# Fitting a minibinder to a Rieske domain-containing protein

The binder covers a strand edge, a neighboring hydrophobic patch and several proline-rich loops on its target, a Rieske domain-containing protein from Paenibacillus sambharensis. Every structure and binding verdict here is computed, not measured.

Target: MQRPPKAGDTMYCPLCEKSYYRFREDIIPGTVLRGSSVEPIGDAELPQPGNKIECPVHHLPFEIRGGE

Starting minibinder: QSIDVDEHYDDNGYSASLVLSVTANGKTFNMSVQQYGDKDDEDKSWPMALVDGDESPEILKDAEKILKKELKKAKSKIAKKNIQAGINVVKSLQ

A model of the two together, with the target as the first chain:
């Protein structure tokens, strides 16, 4: 099971073997993230509310991976 | 107005995705809610929600109405939790 993200954790695609986004803040279940709550890694496009939160290449949900 | 609900299983777990866009009076509210669960313990899950756009009472009431209709259609436990999380988000913005 994935745990709620903490600041520094990333949204990782195991098929791409890379992370696309990093959390700027801890995620408290039941609270709202704003667009500024995540940052793109490299040249990833910003996450767009209203679109699925998924890997743009494989269209699979991200894995939440601890910050390293 | 659009809403899409989807579910995904893999070796790491079970998830549901909810995306919603509501337009009223030329203004748009957008929301994405991803519910992450565990295939070994479906009762343990948590939501992640992103929003942007207009958050006026009229548009949020429309969003809540759409979400409540979708909740009645949902069959799986994780999909129901996903949609309920979306409802809770919309209520918290009001």

Each variant is made from, and compared with, the template, meaning the best design so far. Substitutions are always in the binder.

## The binder's sheet and the loop by the target's N-terminus

Leu20, on the binder's second strand, only grazes target Gly50. Is there any binding penalty from lysine in place of Leu20?

Yes, a penalty is predicted, and the variant has no reliable docked position. So slight a contact explains little; the leucine may instead support the binder's fold.

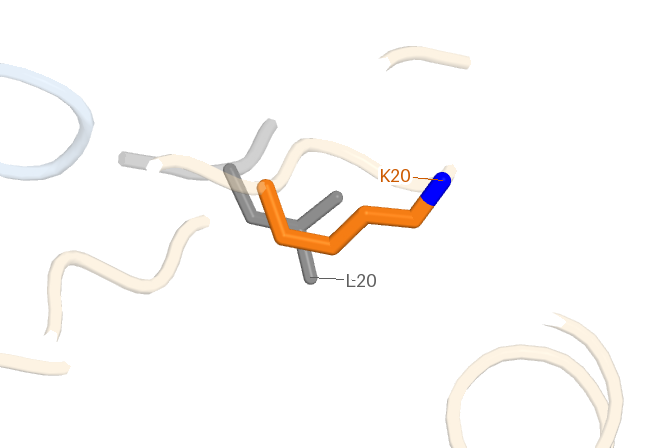
Lysine in place of Leu20, with the old side chain gray and the new orange; target residues, blue in close-ups, are too distant to appear. Dashes in these pictures mark polar contacts in a single prediction; the text follows the consensus of the predictions, so the two can differ.

Binder Gln34 brushes target Ile53 and Pro61, while Asp38, in a binder loop, rests on target Met1. Do methionine in place of Gln34 and tyrosine in place of Asp38 improve complementarity?

No, predicted binding is essentially unchanged. Met34 packs against target Ile53, and Tyr38 touches target Met1 and Gln2, hydrogen-bonding to the latter's backbone. Binder Met48 loses target Ile53, so gains and losses may cancel.

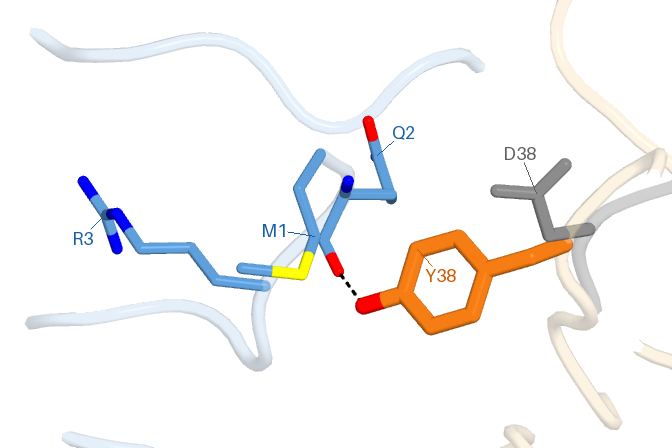
Tyrosine in place of Asp38, with target Met1, Gln2 and Arg3.

Is glutamate in place of Asp38, the neighbor of target Met1, beneficial, detrimental or neutral?

Neutral, by prediction. Glutamate keeps both the charge and the contact, so its extra length apparently adds little.

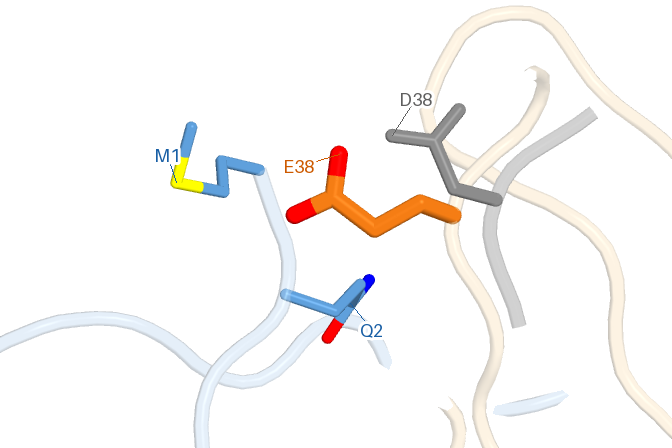
Glutamate in place of Asp38, with target Met1 and Gln2.

On the fourth strand, binder Trp46 contacts target Arg3, Pro4, Pro5, Pro29 and Ile64, and binder Leu50 contacts target Leu33, Pro47, Pro49 and Ile53. Do tyrosine in place of Trp46 and valine in place of Leu50 damage the interface?

Yes, predicted binding suffers greatly, and no credible complex forms. The smaller side chains probably underfill these largely nonpolar sites, though neither can be blamed alone.

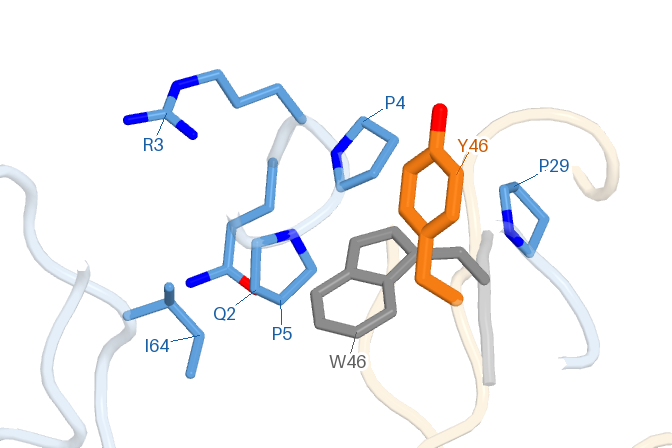
Tyrosine in place of Trp46, with target Arg3, Pro4, Pro5, Pro29 and Ile64.

Does the design bind better with isoleucine in place of Leu20, near target Gly50, and glutamate in place of Asp38, against target Met1?

No, modelled binding is about the same. Ile20 still skims target Gly50, and Glu38 adds hydrogen bonds to the backbone of target Met1 and Gln2. Bonds to a presumably mobile chain end may be worth little.

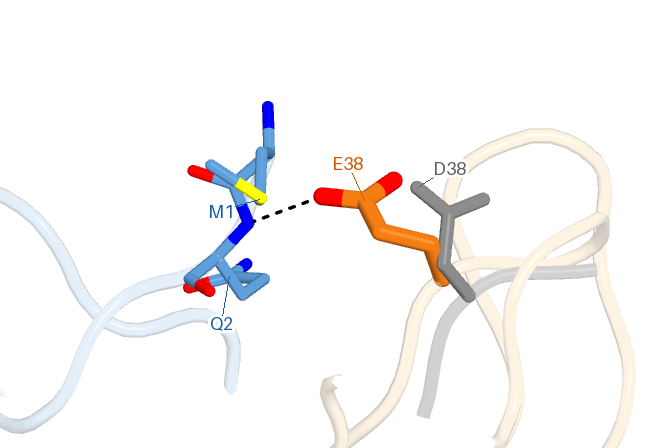
Glutamate in place of Asp38, beside target Met1 and Gln2.

Binder Ser15 lightly touches target Pro61, as binder Leu93, on the second helix, does target Val32 and Arg34. Would phenylalanine in place of Ser15 and isoleucine in place of Leu93 alter binding?

Yes, it is predicted to weaken. Phe15 finds no lasting partner, and Ile93 only grazes target Arg34. Binder Gln34 gains contacts with target Ile53, but binder Asp4 loses its salt bridge to target Lys52, and binder Ser32 loses target Gly50 and Ile53. These indirect losses may outweigh the gain.

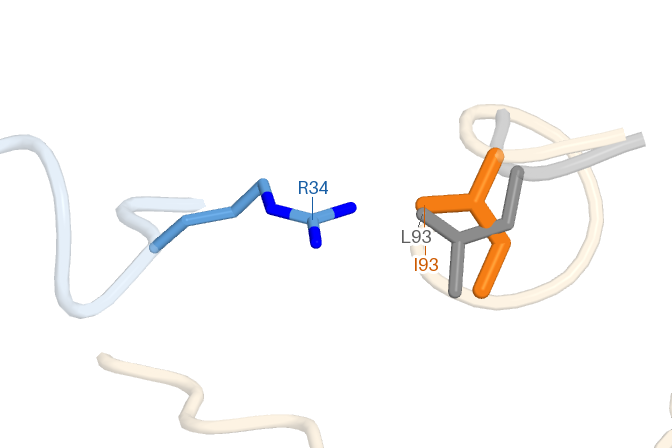
Isoleucine in place of Leu93, with target Arg34 and the old binder laid onto the new pose.

## Around target Lys52 and the hydrophobic patch

Binder Asp6 forms a salt bridge with target Lys52, and binder Val19 lies against target Gly50, Asn51 and Lys52. Is there any penalty from threonine in place of both Asp6 and Val19?

None; the prediction is a bonus, and this variant becomes the template. Thr6 hydrogen-bonds to and packs against target Lys52, while Thr19 keeps valine's contacts. Binder Tyr36 gains a hydrogen bond to the backbone of target Phe62, although binder Asp4 loses its salt bridge. Small, neutral polar groups may suit this loop, but the credit cannot be divided.

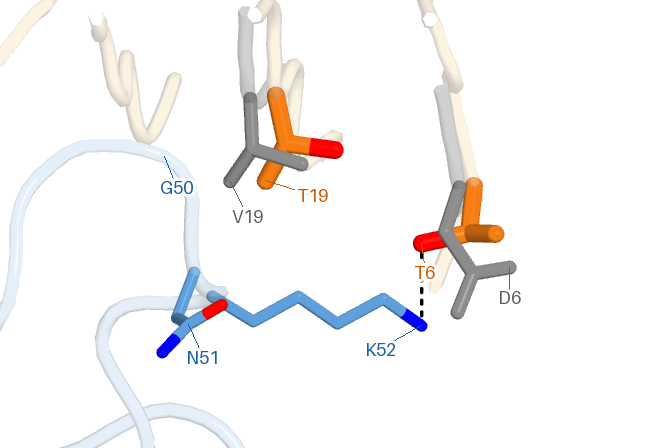
Threonine in place of Asp6 and Val19, with target Gly50, Asn51 and Lys52.

Binder Met48 sits among target Met11, Phe23, Leu33 and Ile53, and binder Asp38 still touches target Met1. Do tyrosine in place of Asp38 and isoleucine in place of Met48 improve the fit?

Yes, computed binding improves, and both join the template. Ile48 contacts target Phe23 and Leu33, Tyr38 skims target Gln2 through Pro4, and binder Gln34 picks up target Ile53. Isoleucine's preference for strands may help, but it is never tested alone, and contacts lost by binder Thr6 and Trp46 cloud the explanation.

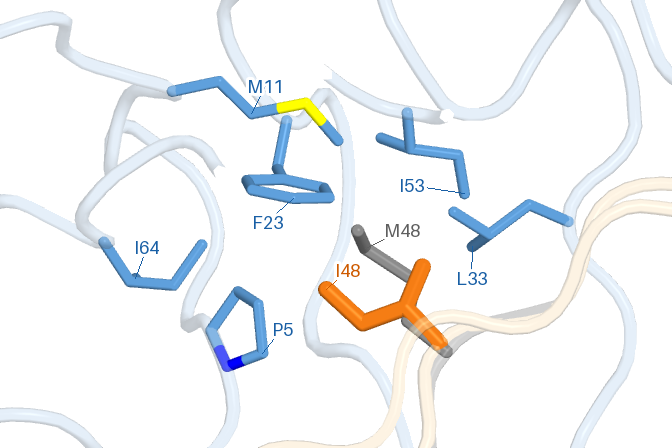
Isoleucine in place of Met48, with target Met11, Phe23, Leu33 and Ile53.

Binder Thr6 hydrogen-bonds to target Lys52, and binder Val51 leans on target Val32. Are tryptophan in place of Thr6 and phenylalanine in place of Val51 together beneficial, detrimental or neutral?

Strongly detrimental, in the prediction. Trp6 lies against target Lys52 without the hydrogen bond, and Phe51 meets target Arg34. Binder Ala49 loses its backbone bond to target Leu33, suggesting that added bulk disturbs the pairing of the strands.

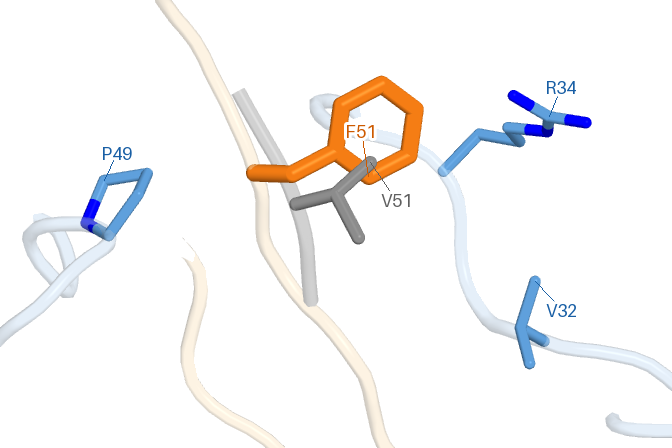
Phenylalanine in place of Val51, with target Val32, Arg34 and Pro49.

## Along the target's proline-rich loops

Binder Trp46 nestles against target Pro4, Pro5 and their neighbors, while binder Asp52 touches target Pro49. Do lysine in place of Trp46 and tyrosine in place of Asp52 harm the interface?

Yes, binding is expected to suffer badly, and no dependable pose emerges. A flexible, charged chain probably cannot replace the broad ring, though Tyr52 may also contribute.

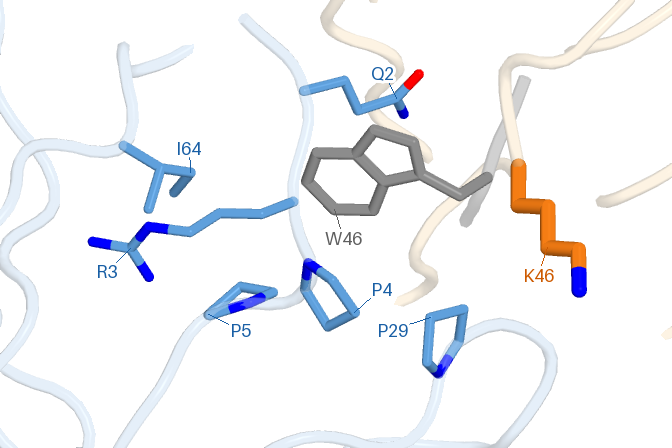
Lysine in place of Trp46, with target Arg3, Pro4, Pro5, Pro29 and Ile64.

His8, on the binder's first strand, rests on target Pro61. Is binding better with aspartate in place of His8?

No, it is predicted to be far worse. Asp8 still touches that proline, so contacts do not explain the drop. Perhaps a carboxylate is costlier than histidine's ring to shield from water.

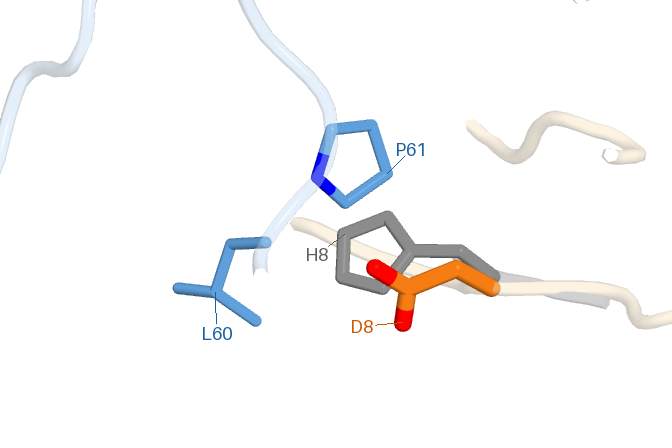
Aspartate in place of His8, with target Leu60 and Pro61.

Binder Leu50 occupies the site around target Leu33, Pro47 and Ile53, sharing target Pro49 with binder Asp52. Would alanine in place of Leu50 and histidine in place of Asp52 change binding?

Yes, modelled binding is much weaker, with no convincing complex. Alanine plausibly leaves a hydrophobic gap, but histidine's share is unknown.

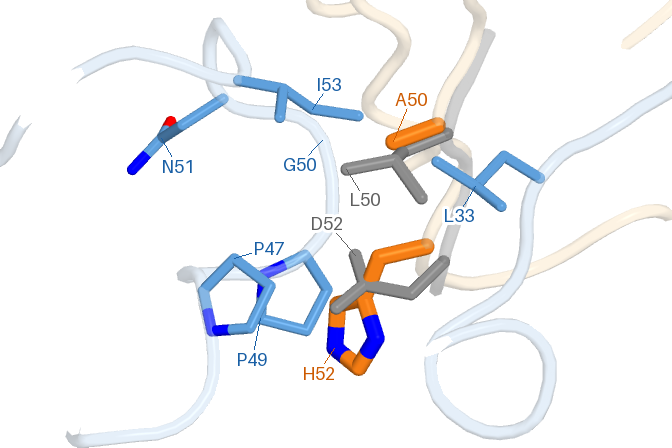
Alanine in place of Leu50 and histidine in place of Asp52, with target Leu33, Pro47, Pro49 and Ile53.

Binder Ile48 meets target Phe23 and Leu33, beside the nonpolar site holding binder Leu50. Is there any cost to valine in place of Ile48 and methionine in place of Leu50?

Yes, a large predicted penalty, and docking becomes uncertain. Both replacements are hydrophobic, so shape probably matters too.

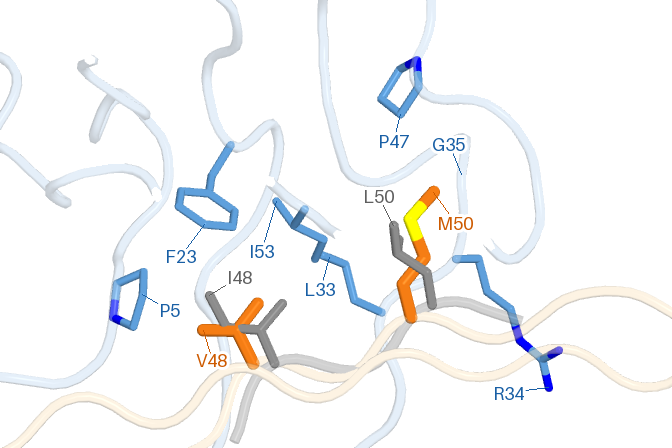
Valine in place of Ile48 and methionine in place of Leu50, with target Phe23, Leu33, Pro47 and Ile53.

Asn12, in a binder loop, touches target Gln2. Does aspartate in place of Asn12 improve complementarity?

No, predicted binding worsens. Asp12 holds no steady contact, possibly because target Glu63 repels it.

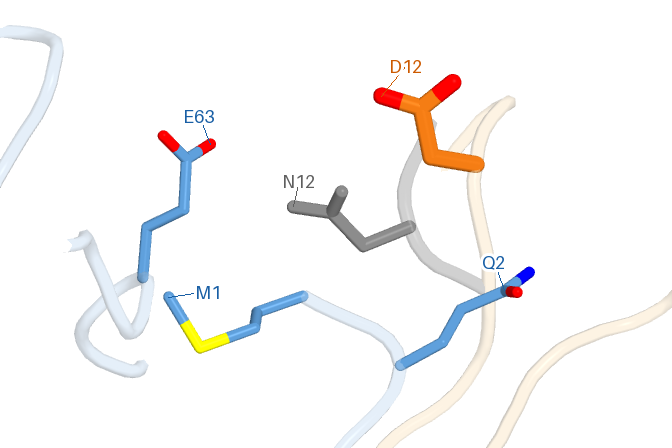
Aspartate in place of Asn12, with target Met1, Gln2 and Glu63.

## The binder's third and fourth strands

Binder Gln34 now packs against target Ile53. Is lysine in place of Gln34 beneficial, detrimental or neutral?

Highly detrimental, as computed, with no trustworthy pose. Methionine is tolerated here in an earlier pair, so the likely problem is charge beside a nonpolar residue.

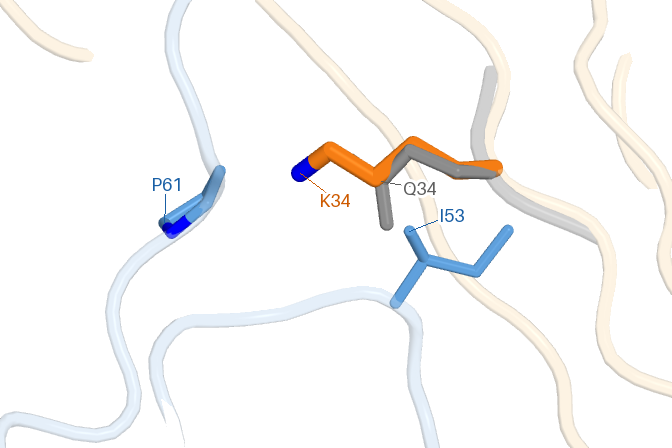
Lysine in place of Gln34, with target Ile53 and Pro61.

The binder's Pro47, on the fourth strand, lies against target Pro29 and Gly30. Does alanine in place of Pro47 damage the interface?

No, predicted binding benefits greatly, and alanine joins the template. The pose shifts, and Ala47 forms backbone hydrogen bonds with target Thr31 and Leu33 while touching target Val32. Proline lacks an amide hydrogen, so replacing it probably lets the strands pair more fully, outweighing contacts lost by binder Trp46 and Val51.

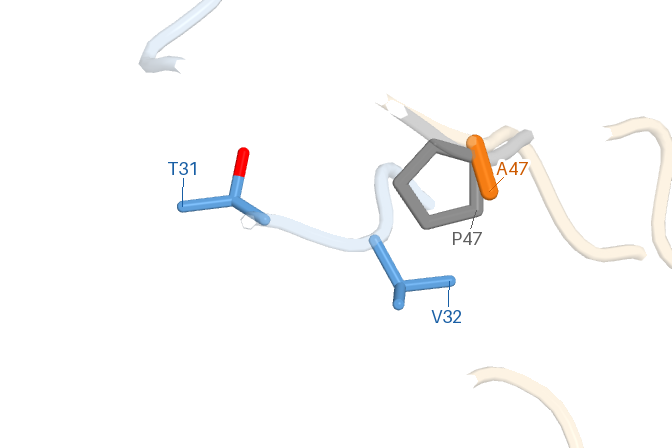
Alanine in place of binder Pro47, with target Thr31 and Val32 and the old binder laid onto the new pose.

Binder Asn30 rests on target Pro49. Does the design bind better with alanine in place of Asn30?

No, far worse by prediction. Ala30 keeps the contact, but binder Ser45 loses its backbone bond to target Gly30, and binder Trp46 loses target Phe23. Asparagine may help seat the whole sheet.

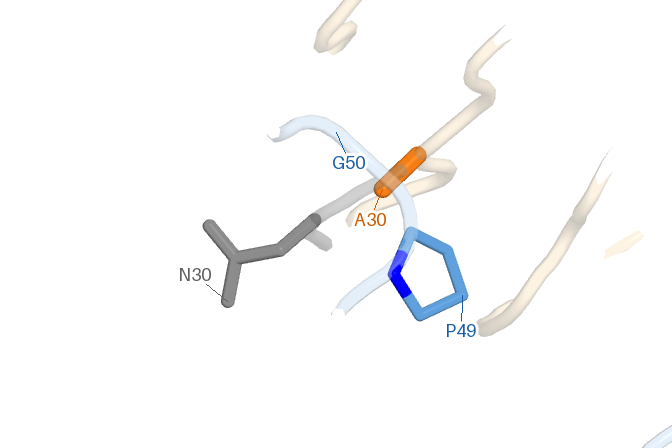
Alanine in place of Asn30, with target Pro49 and Gly50.

Binder Ser32 hydrogen-bonds to the backbone of target Gly50 and Asn51 and touches target Ile53; binder Asp52 meets target Pro49. Would threonine in place of Ser32 and leucine in place of Asp52 make any difference?

Yes, binding is expected to be much weaker. Both new residues keep those contacts, so the cause is unclear. Binder Ser17 loses target Lys52 and binder Ile48 loses target Val38, perhaps reflecting crowding, though other contacts appear.

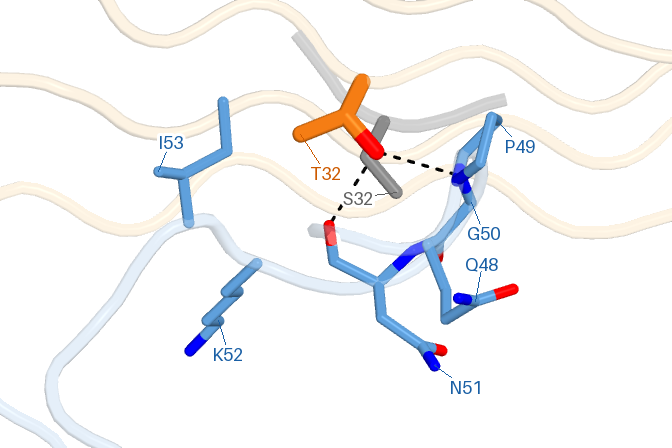
Threonine in place of Ser32, with target Pro49, Gly50, Asn51 and Ile53.

## The whole interface

The best design carries Thr6, Thr19, Tyr38, Ala47 and Ile48, and is predicted to bind far better than the start.

Its sequence: QSIDVTEHYDDNGYSASLTLSVTANGKTFNMSVQQYGYKDDEDKSWAIALVDGDESPEILKDAEKILKKELKKAKSKIAKKNIQAGINVVKSLQ

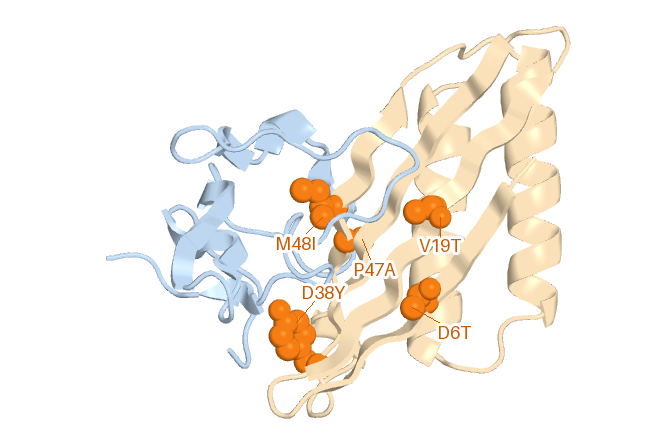
The final complex, with the target pale blue, the binder pale orange and side chains that differ from the start as orange spheres.

The predictions favor a binder strand that pairs with the target's backbone from Gly30 to Gly35, with alanine rather than proline at binder position 47. Around it they favor well-fitted nonpolar side chains: a broad tryptophan at 46, isoleucine at 48 and leucine at 50, although this evidence comes from paired substitutions.

Facing target Pro49 through Ile53, they favor the binder's neutral polar Thr6, Thr19, Asn30, Ser32 and Gln34, with Asp52 retained nearby and His8 against target Pro61. Binder position 38 is permissive. They disfavor lysine at binder positions 20 and 34, aspartate at 8 and 12, alanine at 30, and bulky aromatics at 6 and 51 together.